# Substitutions in an antibody Fv against a translation elongation factor-like protein

The target is a bacterial translation elongation factor-like protein: MGCVTHYFGGVEVAIVKLNKTVKVGDEACFRGHTTDFCQTIDSMQFDHQPIVSAQKGKEVGIKVKEKVREGDGVFAKA

The starting Fv, numbered sequentially along each chain: VH: QVQLVQSGAEVKKPGASVKVSCKAFGYNFLLQAIHWVRQAPGQGLEWVGWIIPGVDKTRYAQKFQGRVTMTRDTSISTAYMELSRLRSDDTAVYYCARGMLFLLRILDSWGQGTMVTVSS VL: DIQMTQSPSSVSASVGDRVTIACQASQYISSKLNWYQQRPGKAPQLLIYKASTLQSGVPSRFSGSGSGTDFTLTINSLQPEDFATYYCQQDYSSPLTFGGGTKLEIK

All structures and binding effects described here are computed predictions, not laboratory measurements.

## Light K to Y at position 32

Tyrosine replaces light K32, which forms a salt bridge with target E12 and rests against target K65. Predicted binding is weaker, and the mutant cannot be placed reliably on the target. Losing the positive charge beside target E12 is a plausible cause.

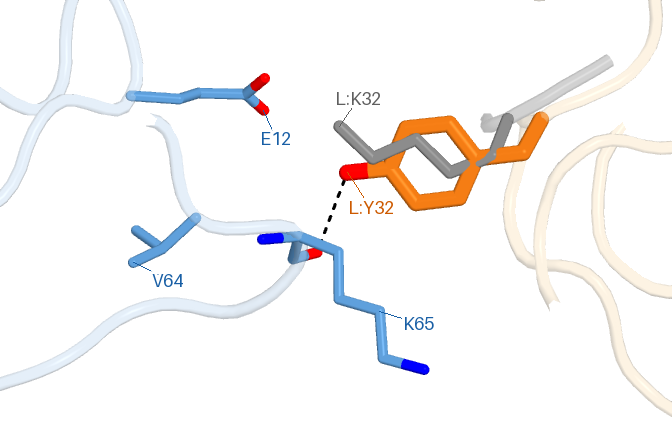
Light K to Y at position 32 near target E12, V64 and K65, with the old side chain gray, the new one orange and target residues blue. The close-ups each come from a single predicted structure, whose polar contacts are dashed; the text goes by what most predictions agree on, which may be fewer bonds.

## Light S to T at position 30

Light S30, which only grazes target K65, becomes threonine. The mutant ranks about level with the starting design, which remains the template. Threonine makes the same glancing contact, so its extra methyl group seems to add little.

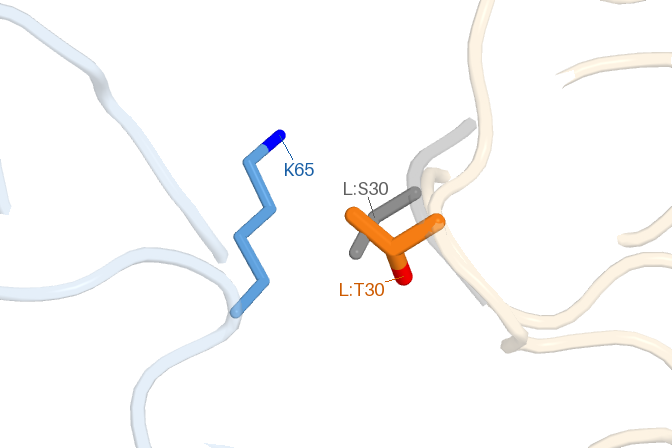
Light S to T at position 30, beside target K65.

## Heavy V to W at position 55, light Y to E at position 92

Tryptophan replaces heavy V55, which touches target K23 and V52. Glutamate replaces light Y92, which lies against target K65 and hydrogen-bonds to it and to target E66. The pair ranks worse, and its pose is uncertain. Tryptophan's bulk or glutamate's repulsion of target E66 could be responsible.

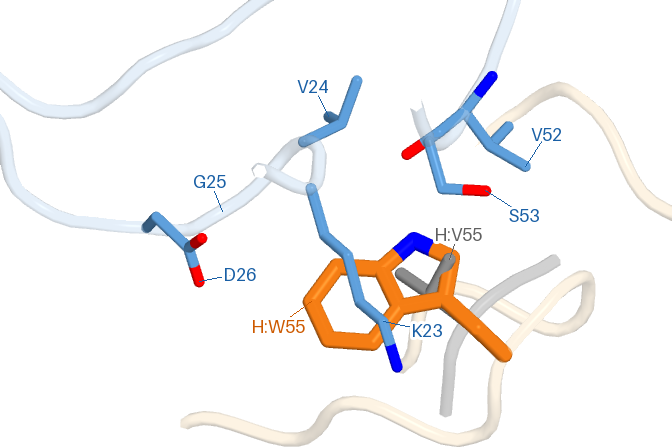
Heavy V to W at position 55, near target K23, V24 and V52.

## Heavy L to A at position 103

Heavy L103, in contact with target K63, is trimmed to alanine. This is predicted to boost binding, and the mutant becomes the template. Alanine has no lasting target contact, while heavy K57 gains packing against target D26. A smaller side chain may let the surrounding loops settle better.

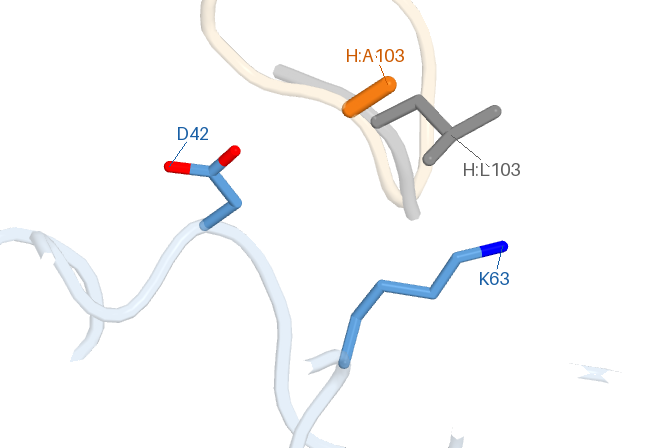
Heavy L to A at position 103, near target D42 and K63.

## Heavy G to M at position 54, heavy V to E at position 55

Methionine replaces heavy G54, which skims target V52, and glutamate replaces heavy V55, which meets target K23 and V52. Predicted binding is far weaker, with no dependable pose. Loop strain or a charge in a nonpolar contact could explain it, but this pair cannot separate them.

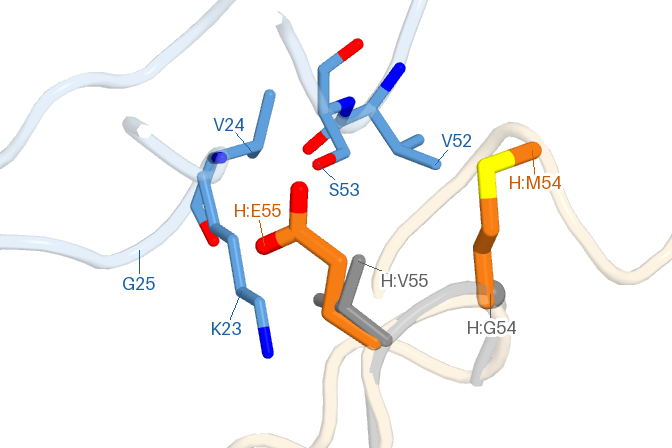
Heavy G to M at position 54 and V to E at position 55, overlaid on the template's pose near target K23 and V52.

## Heavy F to W at position 102

Heavy F102, lying against target S43, Q45 and P50, grows to tryptophan. Predicted binding is essentially unchanged, so phenylalanine stays. The larger ring touches the same residues, suggesting that either aromatic face suits this surface.

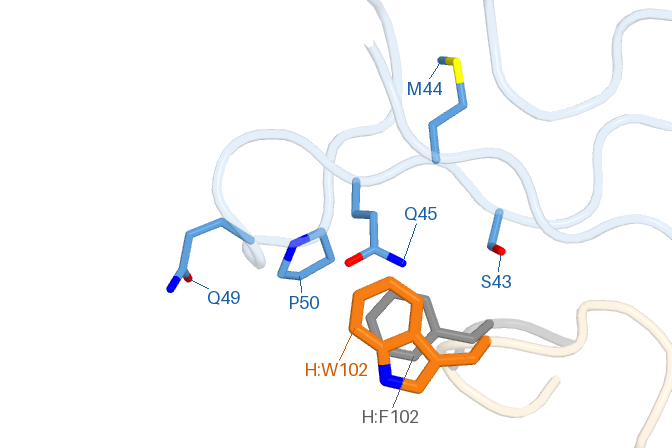
Heavy F to W at position 102, with target S43, Q45 and P50.

## Heavy L to Y at position 104

Tyrosine takes the place of heavy L104, which sits against target D42. The mutant ranks far worse. Its placement is too uncertain to read contacts from, but a long, rigid ring may not fit the space leucine occupies.

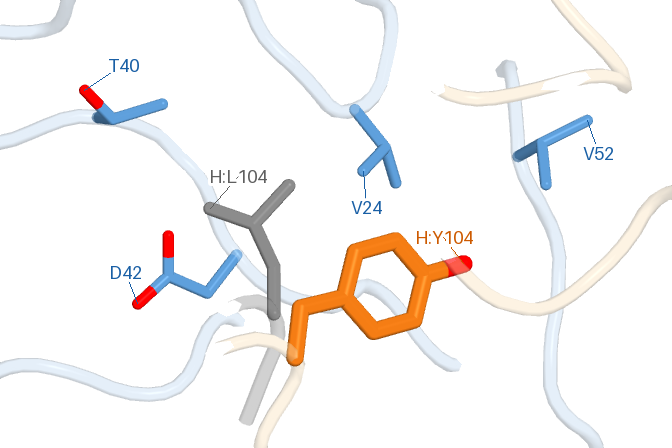
Heavy L to Y at position 104, near target V24, T40 and D42.

## Heavy W to Y at position 50, light K to D at position 32

Heavy W50, which covers target G25, becomes tyrosine, and light K32, the partner of target E12 and K65, becomes aspartate. Together they are predicted to diminish binding sharply, and no trustworthy pose emerges. Aspartate may repel target E12 and tyrosine may cover less backbone, though neither effect is isolated.

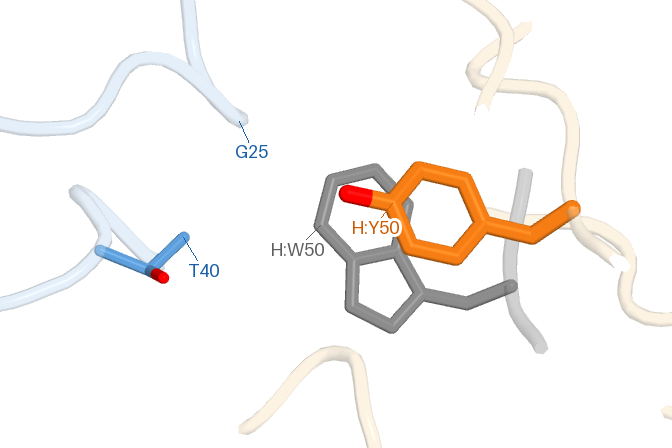
Heavy W to Y at position 50, near target G25 and T40.

## Heavy V to I at position 55, light S to N at position 31

Isoleucine replaces heavy V55 against target K23 and V52, and asparagine replaces light S31, which lacks a stable contact. The ranking hardly moves, and the template stands. Isoleucine keeps valine's contacts and asparagine gains none, which probably explains the tie.

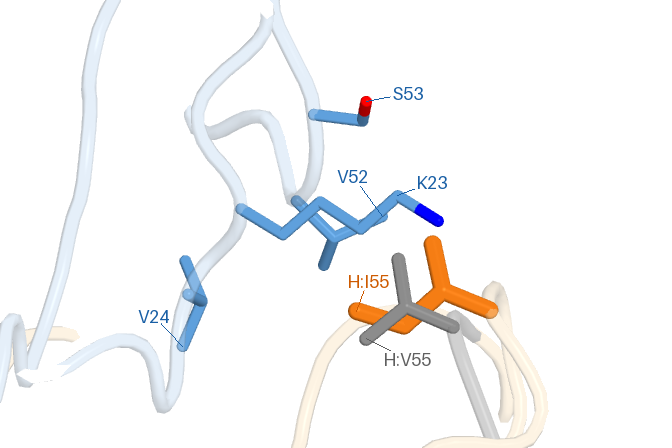
Heavy V to I at position 55, beside target K23 and V52.

## Heavy F to W at position 102, heavy L to V at position 104

Heavy F102, on target S43, Q45 and P50, becomes tryptophan, while heavy L104, on target D42, becomes valine. Predicted binding is weaker. Valine still reaches target D42 and heavy W50 gains target T40, but heavy W102 misses target S43. Since tryptophan alone is neutral, the shorter valine is the likely cause, by itself or in combination.

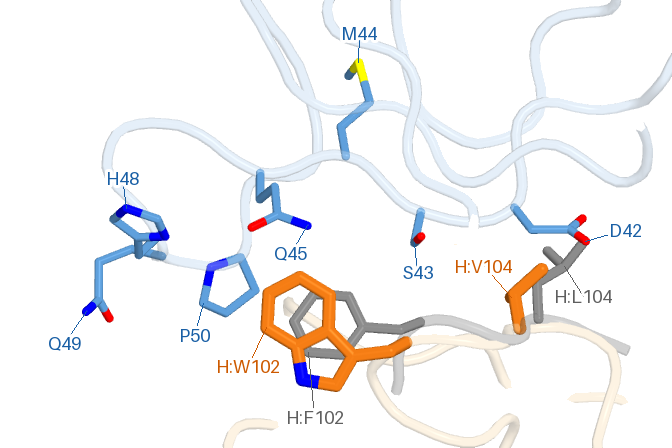
Heavy F to W at position 102 and L to V at position 104, near target D42, Q45 and P50.

## Heavy G to M at position 54

Heavy G54, in marginal contact with target V52, now changes to methionine alone. The mutant ranks far worse and has no reliable pose. The loop probably needs glycine's small size or backbone freedom. This substitution could account for the earlier paired result, leaving the effect of heavy E55 unknown.

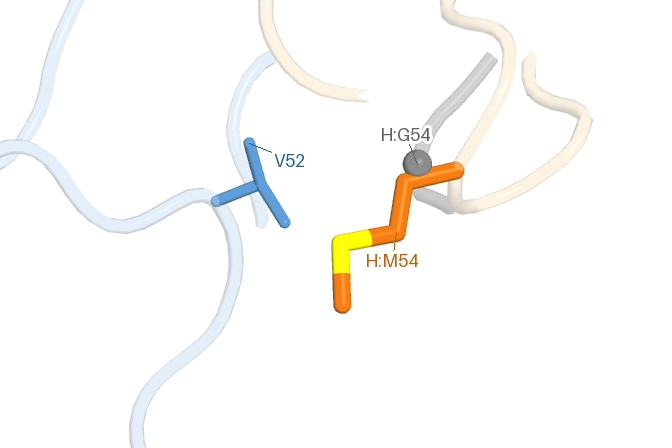
Heavy G to M at position 54, beside target V52.

## Heavy V to I at position 55, light S to D at position 93

Heavy V55, touching target K23 and V52, becomes isoleucine, and light S93, brushing target K65, becomes aspartate. Predicted binding holds steady, so neither is kept. Both positions retain their contacts, with aspartate apparently too peripheral to form a salt bridge. Heavy R105 and light S94 gain hydrogen bonds to target T40 without evident benefit.

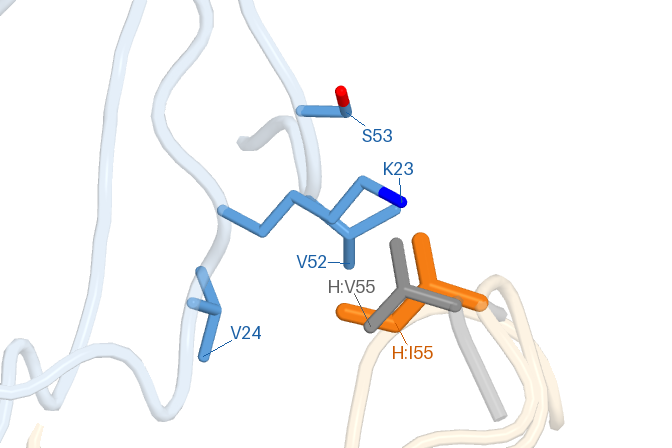
Heavy V to I at position 55, with target K23, V24, V52 and S53.

## Heavy I to V at position 52, light P to S at position 95

Valine replaces heavy I52, which leans on target V24, and serine replaces light P95, which has no persistent contact. Predicted binding is far stronger, making this the new template.

Valine keeps target V24, and serine gains no partner. Elsewhere, the backbones of heavy F102 and L104 gain hydrogen bonds to target S43 and the target D42 backbone, respectively, and heavy W50 reaches target T40. Heavy F102 loses its packing against target S43, and light K32 its salt bridge. The loops may have reseated, but neither substitution can be credited alone.

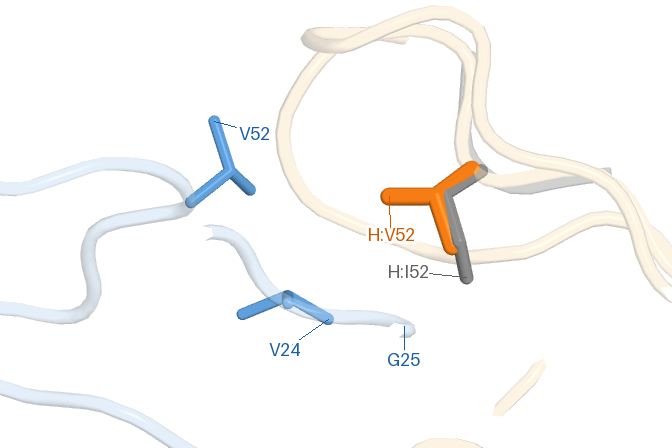
Heavy I to V at position 52, near target V24, G25 and V52.

## Heavy G to I at position 99

Heavy G99, without a consistent target contact, becomes isoleucine. The mutant ranks better and takes over as the template.

Isoleucine presses against target D42, plausibly filling a gap. Heavy F102 now reaches target Q49, heavy L104 meets target K63, and the heavy A103 backbone hydrogen-bonds to target S43. In exchange, heavy L104 loses its backbone bond to target D42, and heavy W50 and K57 lose packing against target T40 and D26, respectively.

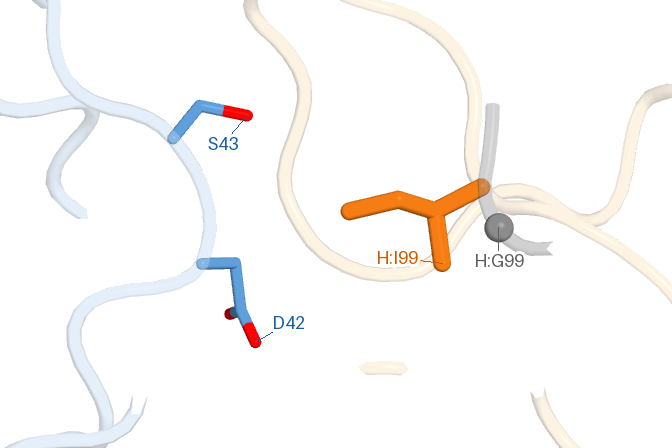
Heavy G to I at position 99, beside target D42 and S43.

## Heavy R to N at position 105

Asparagine replaces heavy R105, which lies along target D42 and forms a salt bridge with it. This is predicted to diminish binding greatly. Asparagine holds no contact, the recent gains at heavy I99, F102 and A103 disappear, and light K50 approaches the similarly charged target K63. Arginine's reach and charge likely anchor the whole loop.

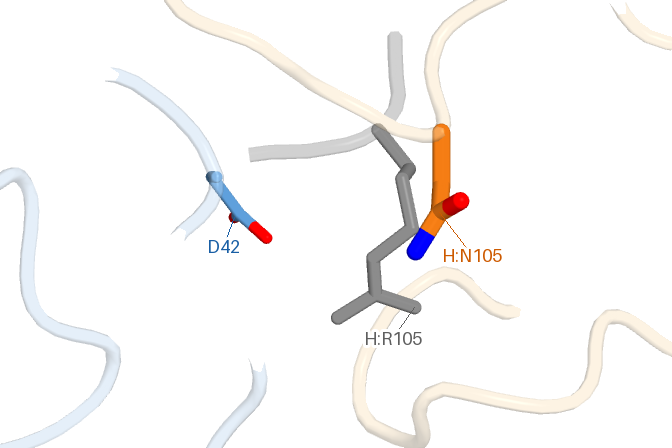
Heavy R to N at position 105, near target D42.

## Heavy V to N at position 52, heavy K to W at position 57

Heavy V52, against target V24, becomes asparagine. Heavy K57, which touches target G25 and pairs with the charge of target D26, becomes tryptophan. The mutant ranks far worse, and its pose is unresolved. Placing a polar group in a hydrophobic contact, removing a salt bridge, or both may be to blame.

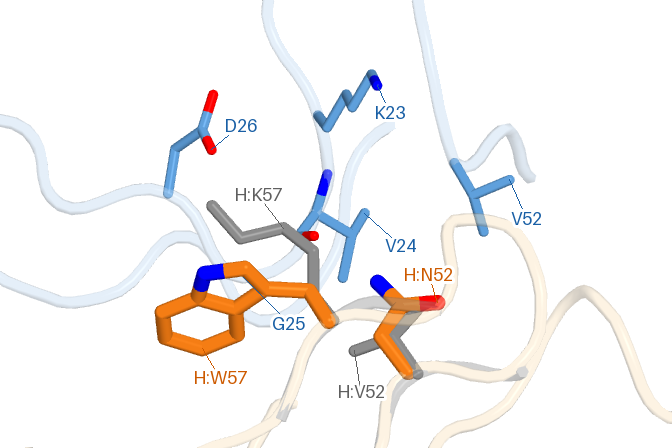
Heavy V to N at position 52 and K to W at position 57, overlaid on the template's pose near target V24, G25 and D26.

## The final design and what the target wants

The best design carries heavy I to V at position 52, G to I at position 99 and L to A at position 103, plus light P to S at position 95. It ranks far better than the start, with a confidently predicted interface.

Its sequence: VH: QVQLVQSGAEVKKPGASVKVSCKAFGYNFLLQAIHWVRQAPGQGLEWVGWIVPGVDKTRYAQKFQGRVTMTRDTSISTAYMELSRLRSDDTAVYYCARIMLFALRILDSWGQGTMVTVSS VL: DIQMTQSPSSVSASVGDRVTIACQASQYISSKLNWYQQRPGKAPQLLIYKASTLQSGVPSRFSGSGSGTDFTLTINSLQPEDFATYYCQQDYSSSLTFGGGTKLEIK

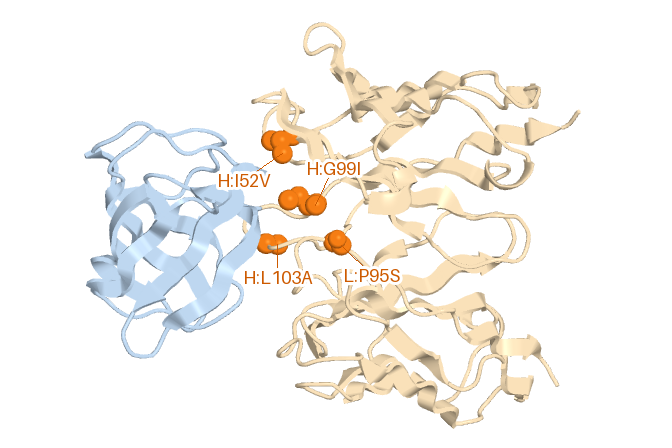
The final complex, with the target pale blue, the binder pale orange and side chains that differ from the start as orange spheres.

The predictions favor positive side chains facing the target's acidic residues. The clearest case is heavy R105 at target D42, followed by light K32, whose salt bridge with target E12 is present in the final model. Heavy K57 and R59 pair with target D26 and E27, though neither is tested alone.

Around these charges, the predictions favor nonpolar side chains of particular sizes. In the heavy chain, that means isoleucine at 99, alanine at 103 and leucine at 104, with phenylalanine or tryptophan at 102 over target P50, and valine or isoleucine at 55. Heavy W50 and light Y92 supply aromatic contacts at target G25 and K65, but their individual worth is unresolved. Heavy V52 and light S95 are supported only as a pair.

The predictions argue against giving up heavy R105 or light K32, putting a large residue in place of heavy G54, or exchanging heavy L104 for a bulky ring or, probably, a shorter branch.